Editing a minibinder against an antibiotic biosynthesis monooxygenase

The target, an antibiotic biosynthesis monooxygenase from Actinomycetes: MRVMIWYSVKPELVDQSVELLDAVYKDLEESRPDGLTYETFQLDGTASFVALIETEGDPVAAPHHRLASFQRYRAALNAICTQPPQVAYVNEVGVYRSVPA

The starting binder, 84 residues long: MILREVTIEGTEYELFEEDGIYYLRPKDDPKLIIPQAKPEKDSNYLLVTTEKGNDRRELLFGGPVYLVNIETGEAEEYDPKNDQ

Modelled complex:
């Protein structure tokens, strides 16, 4: 299943938001769970972020939810976002990847 | 193996543990079993999320996080400023 998350933070708190997220990725690199793809992007030149998450099972039970670092990160974002984060289930309707040259 | 009863925003839950994983189960809909984050080392507290109403998207992101005392079942909304 695939989920898209997008949010914006107060511009002065961008670095803080990235530091919280770095703790999540550090824990993922240490635990190395199967069945999870978790990508986070910053829209260039903005305080806005998009995450794409793919899980093999139900996303609410996905391995990153069992990380205290993830729960701290999401709780901290609730306090520093300029609007509530938005969440959507998404479906792949097309993909292209080049073969490396 | 029910450890505690926990009340969050007027809804009663059973907190239980199986094989090192903590779960919440609403007393009025016990088939909704929600696995929780692991407690941090030597902590008596658990960072907990619940299905508030019927919006599972808030469980994924953007919903509130609660700090639950594992020994007492006392719960409060987690304030990350208290960790700063």
């Amino acid at each position: 299943m695939r989920v898209m998350i997008w949010y914006s933070v107060k511009p002065e708190l961008v670095d803080q938001s990235v530091e919280l997220l770095d703790a999540v990725y550090k824990d993922l690199e240490e635990s190395r769970p199967d069945g999870l793809t978790y990508e986070t992007f910053q829209l260039d030149g903005t305080a806005s972020f998009v995450a794409l998450i793919e899980t093999e099972g139900d996303p609410v039970a996905a391995p990153h939810h069992r990380l205290a670092s993830f729960q701290r990160y999401r709780a901290a974002l609730n306090a520093i976002c300029t609007q509530p984060p938005q969440v959507a289930y998404v479906n792949e309707v097309g993909v292209y990847r080049s073969v490396p040259a | 193996m029910i450890l505690r009863e926990v009340t969050i925003e007027g809804t009663e839950y059973e907190l239980f543990e199986e094989d090192g994983i903590y779960y919440l189960r609403p007393k009025d809909d016990p088939k909704l079993i929600i696995p929780q984050a692991k407690p941090e080392k030597d902590s008596n507290y658990l960072l907990v999320t619940t299905e508030k109403g019927n919006d599972r998207r808030e469980l994924l992101f953007g919903g509130p996080v609660y700090l639950v005392n594992i020994e007492t079942g006392e719960a409060e909304e987690y304030d990350p400023k208290n960790d700063q």

Every structure and binding outcome described here was computed, and none was measured.

The site combined a hydrophobic patch with a helical surface rich in arginine. In the starting model, binder Phe61 nestled among target Ile5, Tyr7, Phe70, Tyr73, Arg74, Leu77 and Pro85, while binder Leu60 covered target Val3, Pro59, Val60, Val87 and Tyr89. The binder's loop from Pro35 to Glu40 ran past target Arg66 and Ala68, and its tail met target Arg72, Ala75 and Ala76. Each step edited the best binder so far, called the reference. Residues below belong to the binder unless marked as the target's.

The first step changed Val65 to Gln and Pro80 to Val, and predicted binding was much weaker. Val65 had rested against target Arg74 and Ala75, and Pro80 against target Ala75 and Ala76. The variant could not be placed reliably. A polar glutamine may have suited this alanine surface poorly, or losing proline may have loosened the tail.

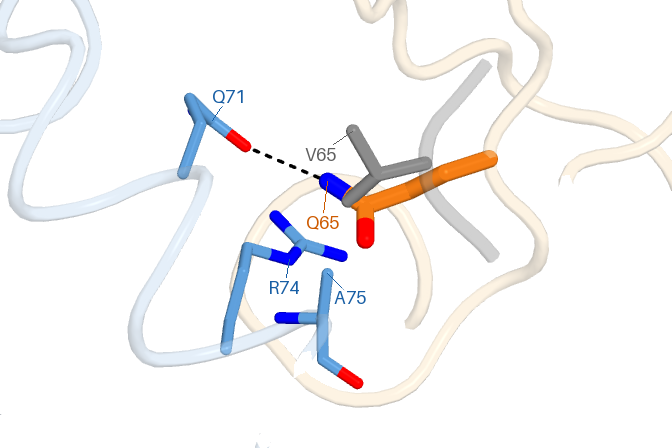
Val65 to Gln beside target Gln71, Arg74 and Ala75, with the old side chain gray, the new one orange and target residues blue. Only one of the repeated predictions is pictured each time, with dashes for its possible hydrogen bonds; only those that persist from model to model count as bonds in the text.

Arg57 to Lys with Asn69 to Asp increased predicted affinity. Lysine kept both the positive charge and arginine's contact with target Val87, while position 69 had no lasting contact before or after. The contacts did not explain the gain. Both edits entered the reference.

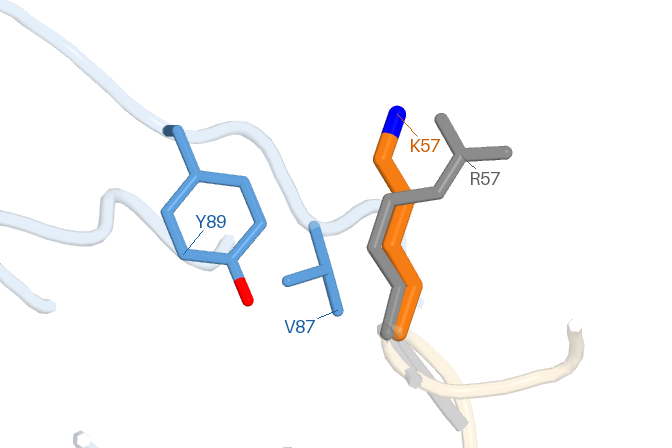
Arg57 to Lys near target Val87 and Tyr89.

Ile34 to Ser and Leu47 to Gln were predicted to destabilize the complex greatly, leaving no dependable binding arrangement. Leu47 had lain against target Ala68, Gln71 and Arg72. Ile34 had made no regular contact, though a hydrophobic residue there could have supported the binder's own loop.

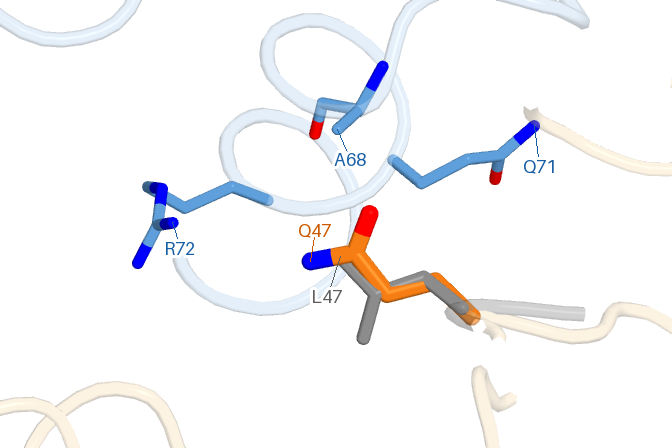
Leu47 to Gln beside target Ala68, Gln71 and Arg72.

With Ala37 to Ile and Lys38 to Ile, predicted affinity decreased sharply. Ala37 had touched target Arg66, and Lys38 had formed a hydrogen bond with that residue, backbone to backbone. Two bulky, branched side chains may have hindered such a close approach, although the new model was too uncertain to show it.

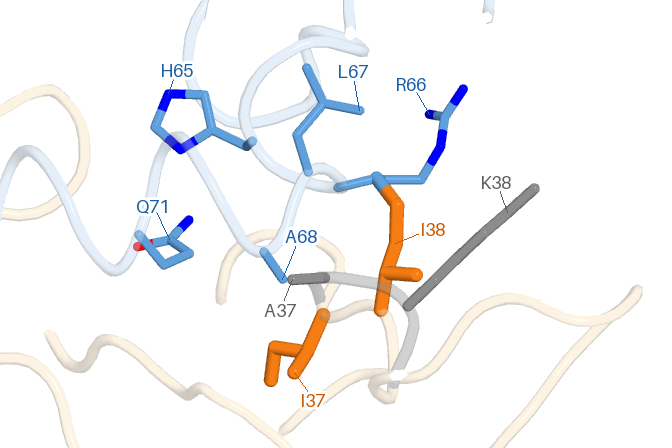
Ala37 to Ile and Lys38 to Ile near target His65, Arg66, Leu67 and Ala68.

Glu58 to Asp and Phe61 to Trp made predicted binding far weaker, with no clear docking position. The Glu58 backbone had bonded to target Arg74, and Phe61 had occupied the hydrophobic pocket. Tryptophan may have been too large for that space, and aspartate generally favors a helix less than glutamate does.

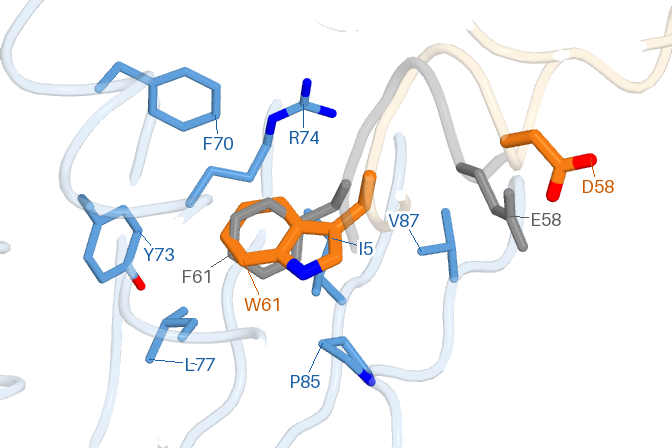
Phe61 to Trp and Glu58 to Asp with target Ile5, Phe70, Tyr73 and Arg74.

Gln36 to Ser and Leu47 to Gln were predicted to stabilize the complex greatly. Position 36 still only grazed target His65 and Arg66. Gln47 kept leucine's contacts with target Ala68 and Gln71 but no longer reached target Arg72. Nearby, Ile21, Pro35 and Ala37 gained contacts with target Arg66, His65 and Leu67, respectively. Lys38 lost its backbone hydrogen bond, and Glu40 lost both its contact with target Ala68 and its salt bridge to target Arg72.

The loop seemed to have resettled, trading polar links for closer packing, and both edits were kept. Because Gln47 had also appeared alongside Ser34, that earlier loss probably came from editing Ile34, unless glutamine needed Ser36 to be accommodated.

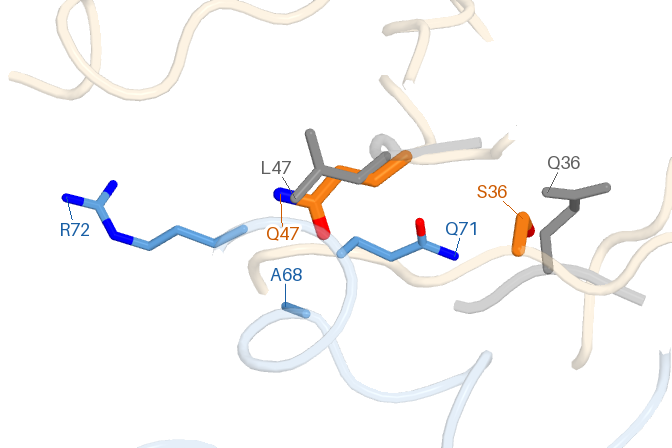
Leu47 to Gln and Gln36 to Ser, with target Ala68, Gln71 and Arg72.

The next step, Pro35 to Ile with Phe61 to Thr, greatly decreased predicted affinity and left the binder's placement unresolved. Pro35 had met target Ala61, His65 and Arg66, and its ring may have held the loop in shape. Small, polar threonine was also unlikely to fill the pocket as phenylalanine had.

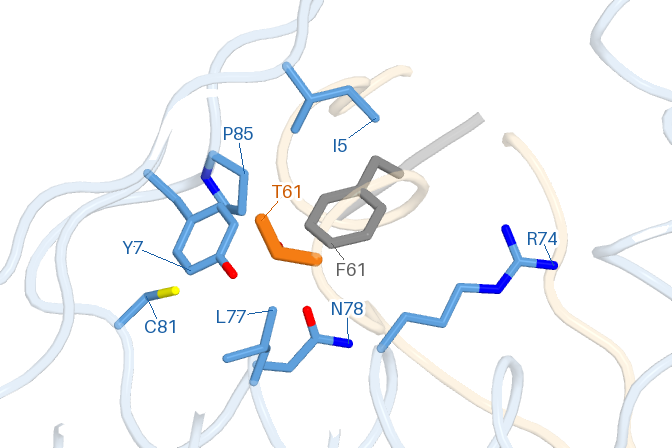
Phe61 to Thr, overlaid on the reference pose, among target Ile5, Tyr7, Leu77 and Pro85.

Predicted binding was much weaker after Ala37 to Ile and Leu60 to Pro, and no credible complex emerged. Ala37 had fitted against target Arg66, Leu67 and Ala68, perhaps with little room to spare. Leu60 had supplied broad hydrophobic contact and a backbone hydrogen bond to target Arg74. Proline could have sacrificed both by shortening the side chain and distorting the helix.

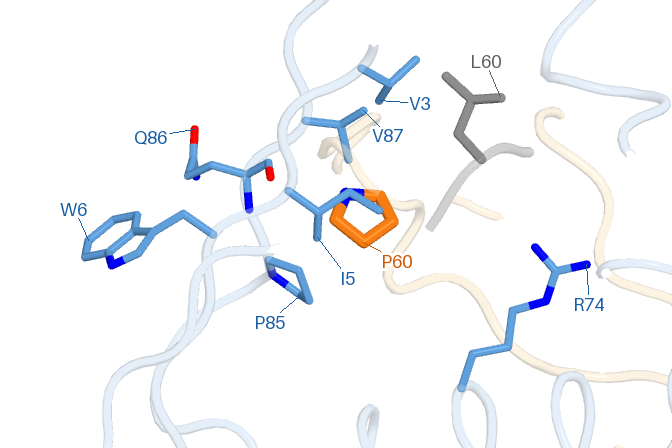
Leu60 to Pro, overlaid on the reference pose, near target Val3, Ile5, Arg74 and Val87.

Asn54 to Asp and Gly62 to Pro were predicted to destabilize the complex severely. Asn54 had made no persistent contact, and Gly62 had only brushed target Asn78 and Pro85, so the old contacts explained little and the new ones were uncertain. Glycine allows backbone angles that proline forbids, which may have mattered right after Phe61.

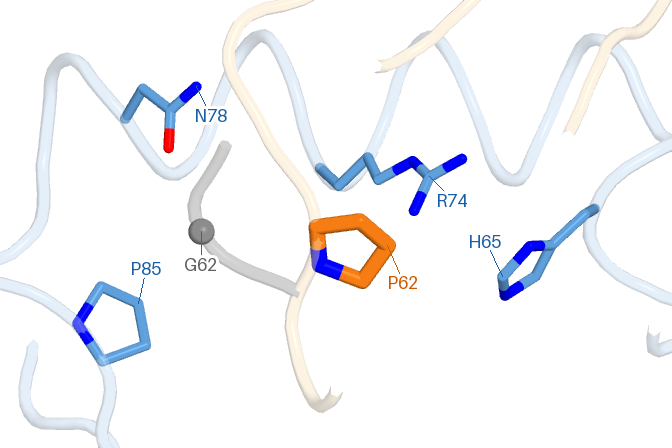
Gly62 to Pro, overlaid on the reference pose, near target Arg74, Asn78 and Pro85.

Lys57 to Leu with Gly62 to Leu brought a large decrease in predicted affinity, with no settled pose. Lys57 had leaned on target Val87 and hydrogen bonded to its backbone, a bond that a leucine side chain cannot make. Leucine at 62 may also have crowded or strained the turn.

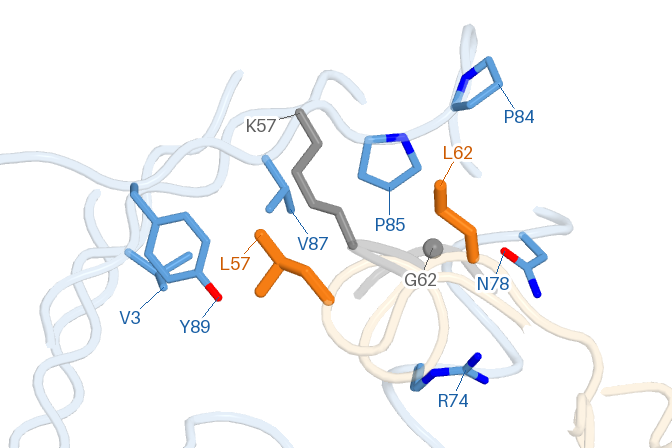
Lys57 to Leu and Gly62 to Leu with target Asn78, Pro85, Val87 and Tyr89.

After Pro39 to Leu and Val48 to Ile, predicted binding was far weaker. Their light contacts with target Ala68 and Gln71, respectively, faded as the binder shifted. Ile21 reached target Ala68, Tyr23 met target Arg66, and the Tyr22 backbone bonded to target Gln71. However, Pro35 left target Ala61, and both Pro35 and Ala37 left target Arg66. The new contacts apparently did not make up for the displaced loop.

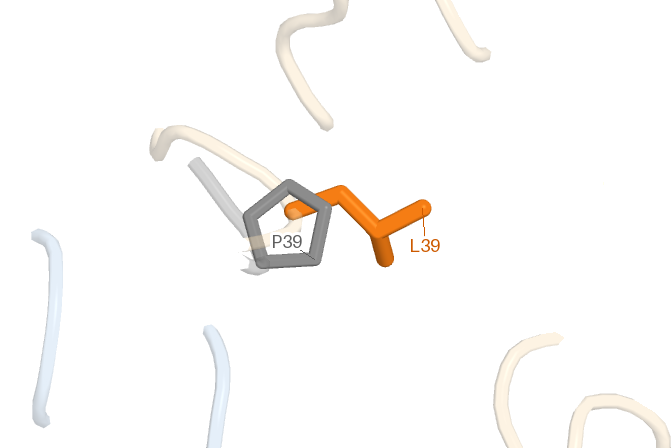
Pro39 to Leu, with the old binder overlaid on the new pose and no target residue near enough to draw.

Lys57 to Val and Leu59 to Pro sharply decreased predicted affinity, and the interface could not be modelled with confidence. Valine lacked lysine's reach and its amino group for bonding to target Val87. Leu59 had touched target Val60 and bonded through its backbone to target Arg74, and proline may have bent the helix carrying those contacts.

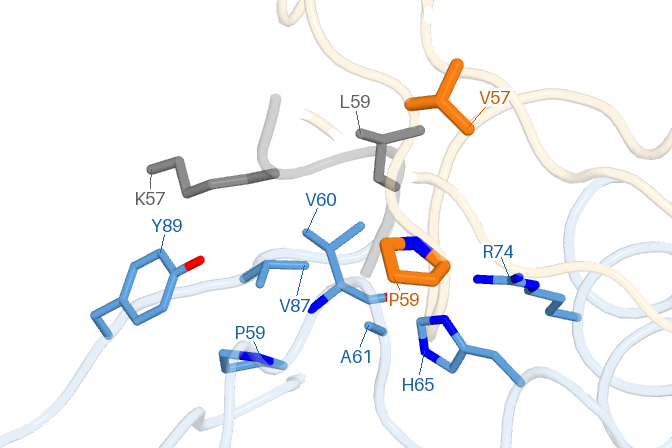
Leu59 to Pro and Lys57 to Val, overlaid on the reference pose, with target Val60, Arg74 and Val87.

Leu59 to Ser and Pro80 to Trp were predicted to destabilize the complex strongly, leaving its geometry in doubt. Serine offered little nonpolar surface to target Val60. Pro80 had sat against target Arg72, Ala75 and Ala76, where a large indole ring may not have fitted.

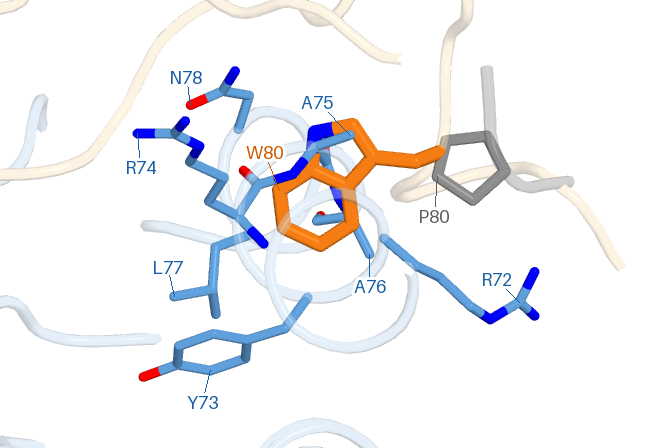
Pro80 to Trp, overlaid on the reference pose, beside target Arg72, Ala75 and Ala76.

Ser36 to Glu with Leu59 to Glu gave much weaker predicted binding and no trustworthy pose. Ser36 had skimmed target His65 and Arg66, where an acid might seem welcome. Any attraction may have been outweighed by disturbing the loop or by placing a charge against the hydrophobic target Val60.

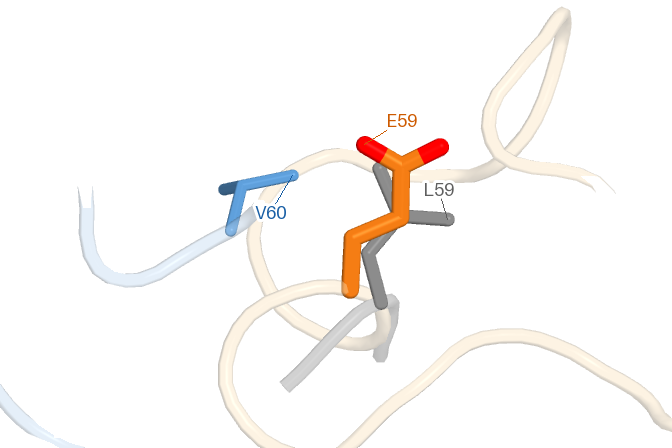
Leu59 to Glu beside target Val60.

Predicted affinity decreased steeply with Gln47 to His and Val65 to Ile. Gln47 had contacted target Ala68 and Gln71, and Val65 target Arg74 and Ala75. The variant's contacts could not be established, but a rigid ring or one extra carbon may have been too much against this helix.

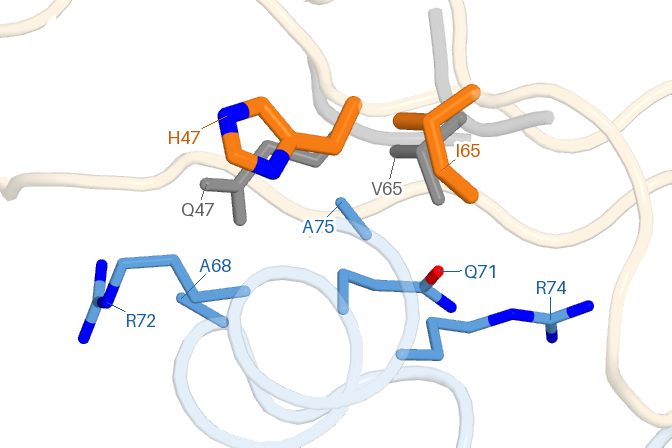
Val65 to Ile and Gln47 to His along target Ala68, Gln71, Arg74 and Ala75.

Lys57 to Ile and Phe61 to Ile left predicted binding far weaker and the binder without a clear position. Isoleucine could not reproduce lysine's hydrogen bond to target Val87, nor phenylalanine's flat ring in the pocket. Hydrophobic character alone was apparently insufficient at one or both positions.

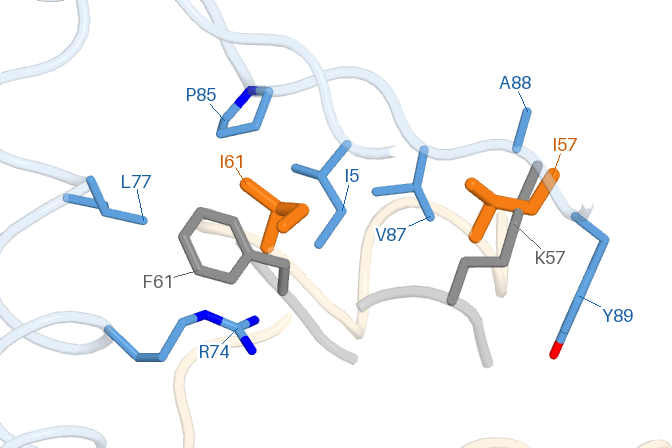
Phe61 to Ile and Lys57 to Ile with target Ile5, Leu77, Pro85 and Val87.

Thr50 to Val and Glu51 to Ala were predicted to stabilize the complex. Neither loop position held a contact with the target before or after, and Leu59 lost its backbone hydrogen bond to target Arg74. The contacts therefore did not account for the gain, which may have arisen within the binder. Both edits joined the reference.

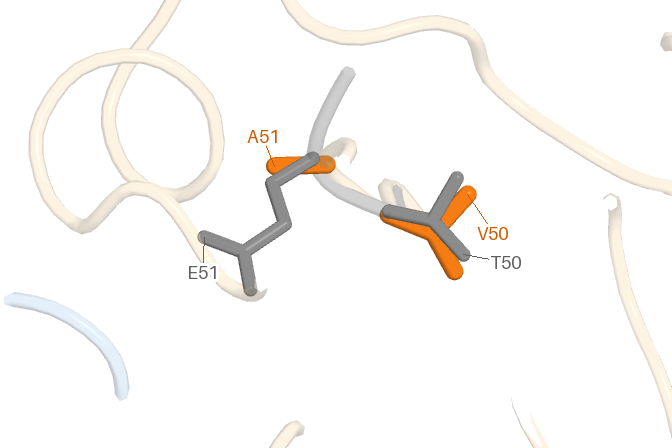
Thr50 to Val and Glu51 to Ala, with no target residue near enough to draw.

Val50 to Thr, a reversal, together with Gly62 to Pro greatly decreased predicted affinity, and no reliable pose remained. Val50 had not engaged the target, while Gly62 had lightly touched target Arg74 and Asn78. Since earlier references had docked with Thr50, proline was the likelier cause.

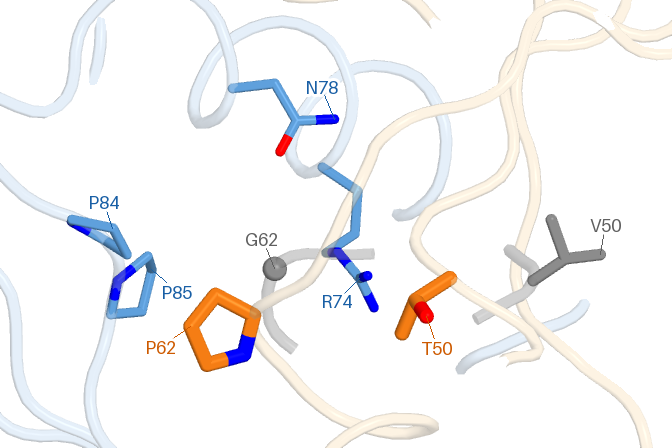
Gly62 to Pro and Val50 to Thr, with target Arg74, Asn78, Pro84 and Pro85.

With Leu59 to His and Phe61 to Gly, predicted binding was much weaker and the docking uncertain. Histidine brought a more polar group to the position facing target Val60, and glycine removed the pocket's aromatic ring altogether, presumably leaving it empty.

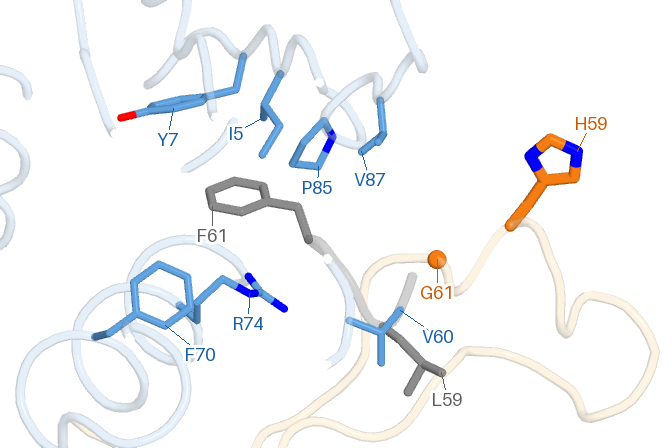
Phe61 to Gly and Leu59 to His, overlaid on the reference pose, with target Ile5, Tyr7, Val60 and Phe70.

The best design overall carried Gln36 to Ser, Leu47 to Gln, Thr50 to Val, Glu51 to Ala, Arg57 to Lys and Asn69 to Asp. Its interface was modelled confidently, and its predicted binding was far stronger than that of the starting binder.

Its sequence: MILREVTIEGTEYELFEEDGIYYLRPKDDPKLIIPSAKPEKDSNYLQVTVAKGNDRKELLFGGPVYLVDIETGEAEEYDPKNDQ

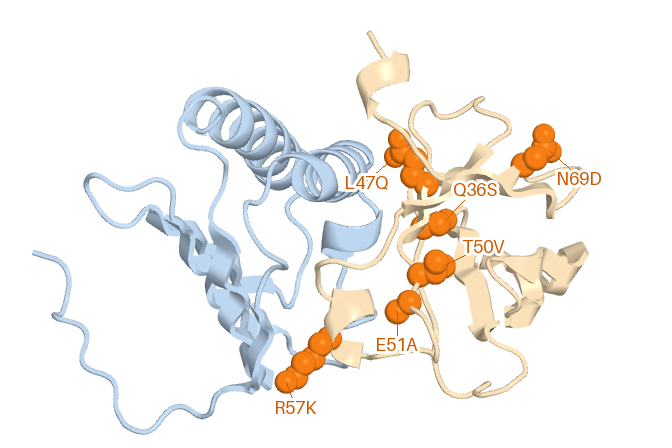
The whole final complex, with the target pale blue, the binder pale orange and side chains that differ from the start as orange spheres.

Against this target, the predictions favored a hydrophobic center: phenylalanine at 61 in the pocket, leucine at 60 across the adjoining patch and leucine at 59 on target Val60. Flanking it were a long, basic side chain at 57 against target Val87 and glycines at 62 and 63, with the Gly63 backbone bonding to target Arg74 and Asn78.

Around that center, they favored compact residues, with Pro35 and Ala37 by target Arg66, and Val65 and Pro80 by target Ala75. Polar side chains completed the edge. Gln47, introduced with Ser36, lay against target Gln71, to which Thr49 made a hydrogen bond. Tyr78 and Asp83 held target Arg72 through a hydrogen bond and a salt bridge, though positions 49, 78 and 83 were never varied.

Because edits came in pairs, the lessons for single positions remained inferences. Taken together, the predictions favored avoiding a resized side chain at 61, polar residues at 59, aliphatic ones at 57, proline in the contact helix, replacement of Gly62, and extra bulk where small residues met the target's helical surface.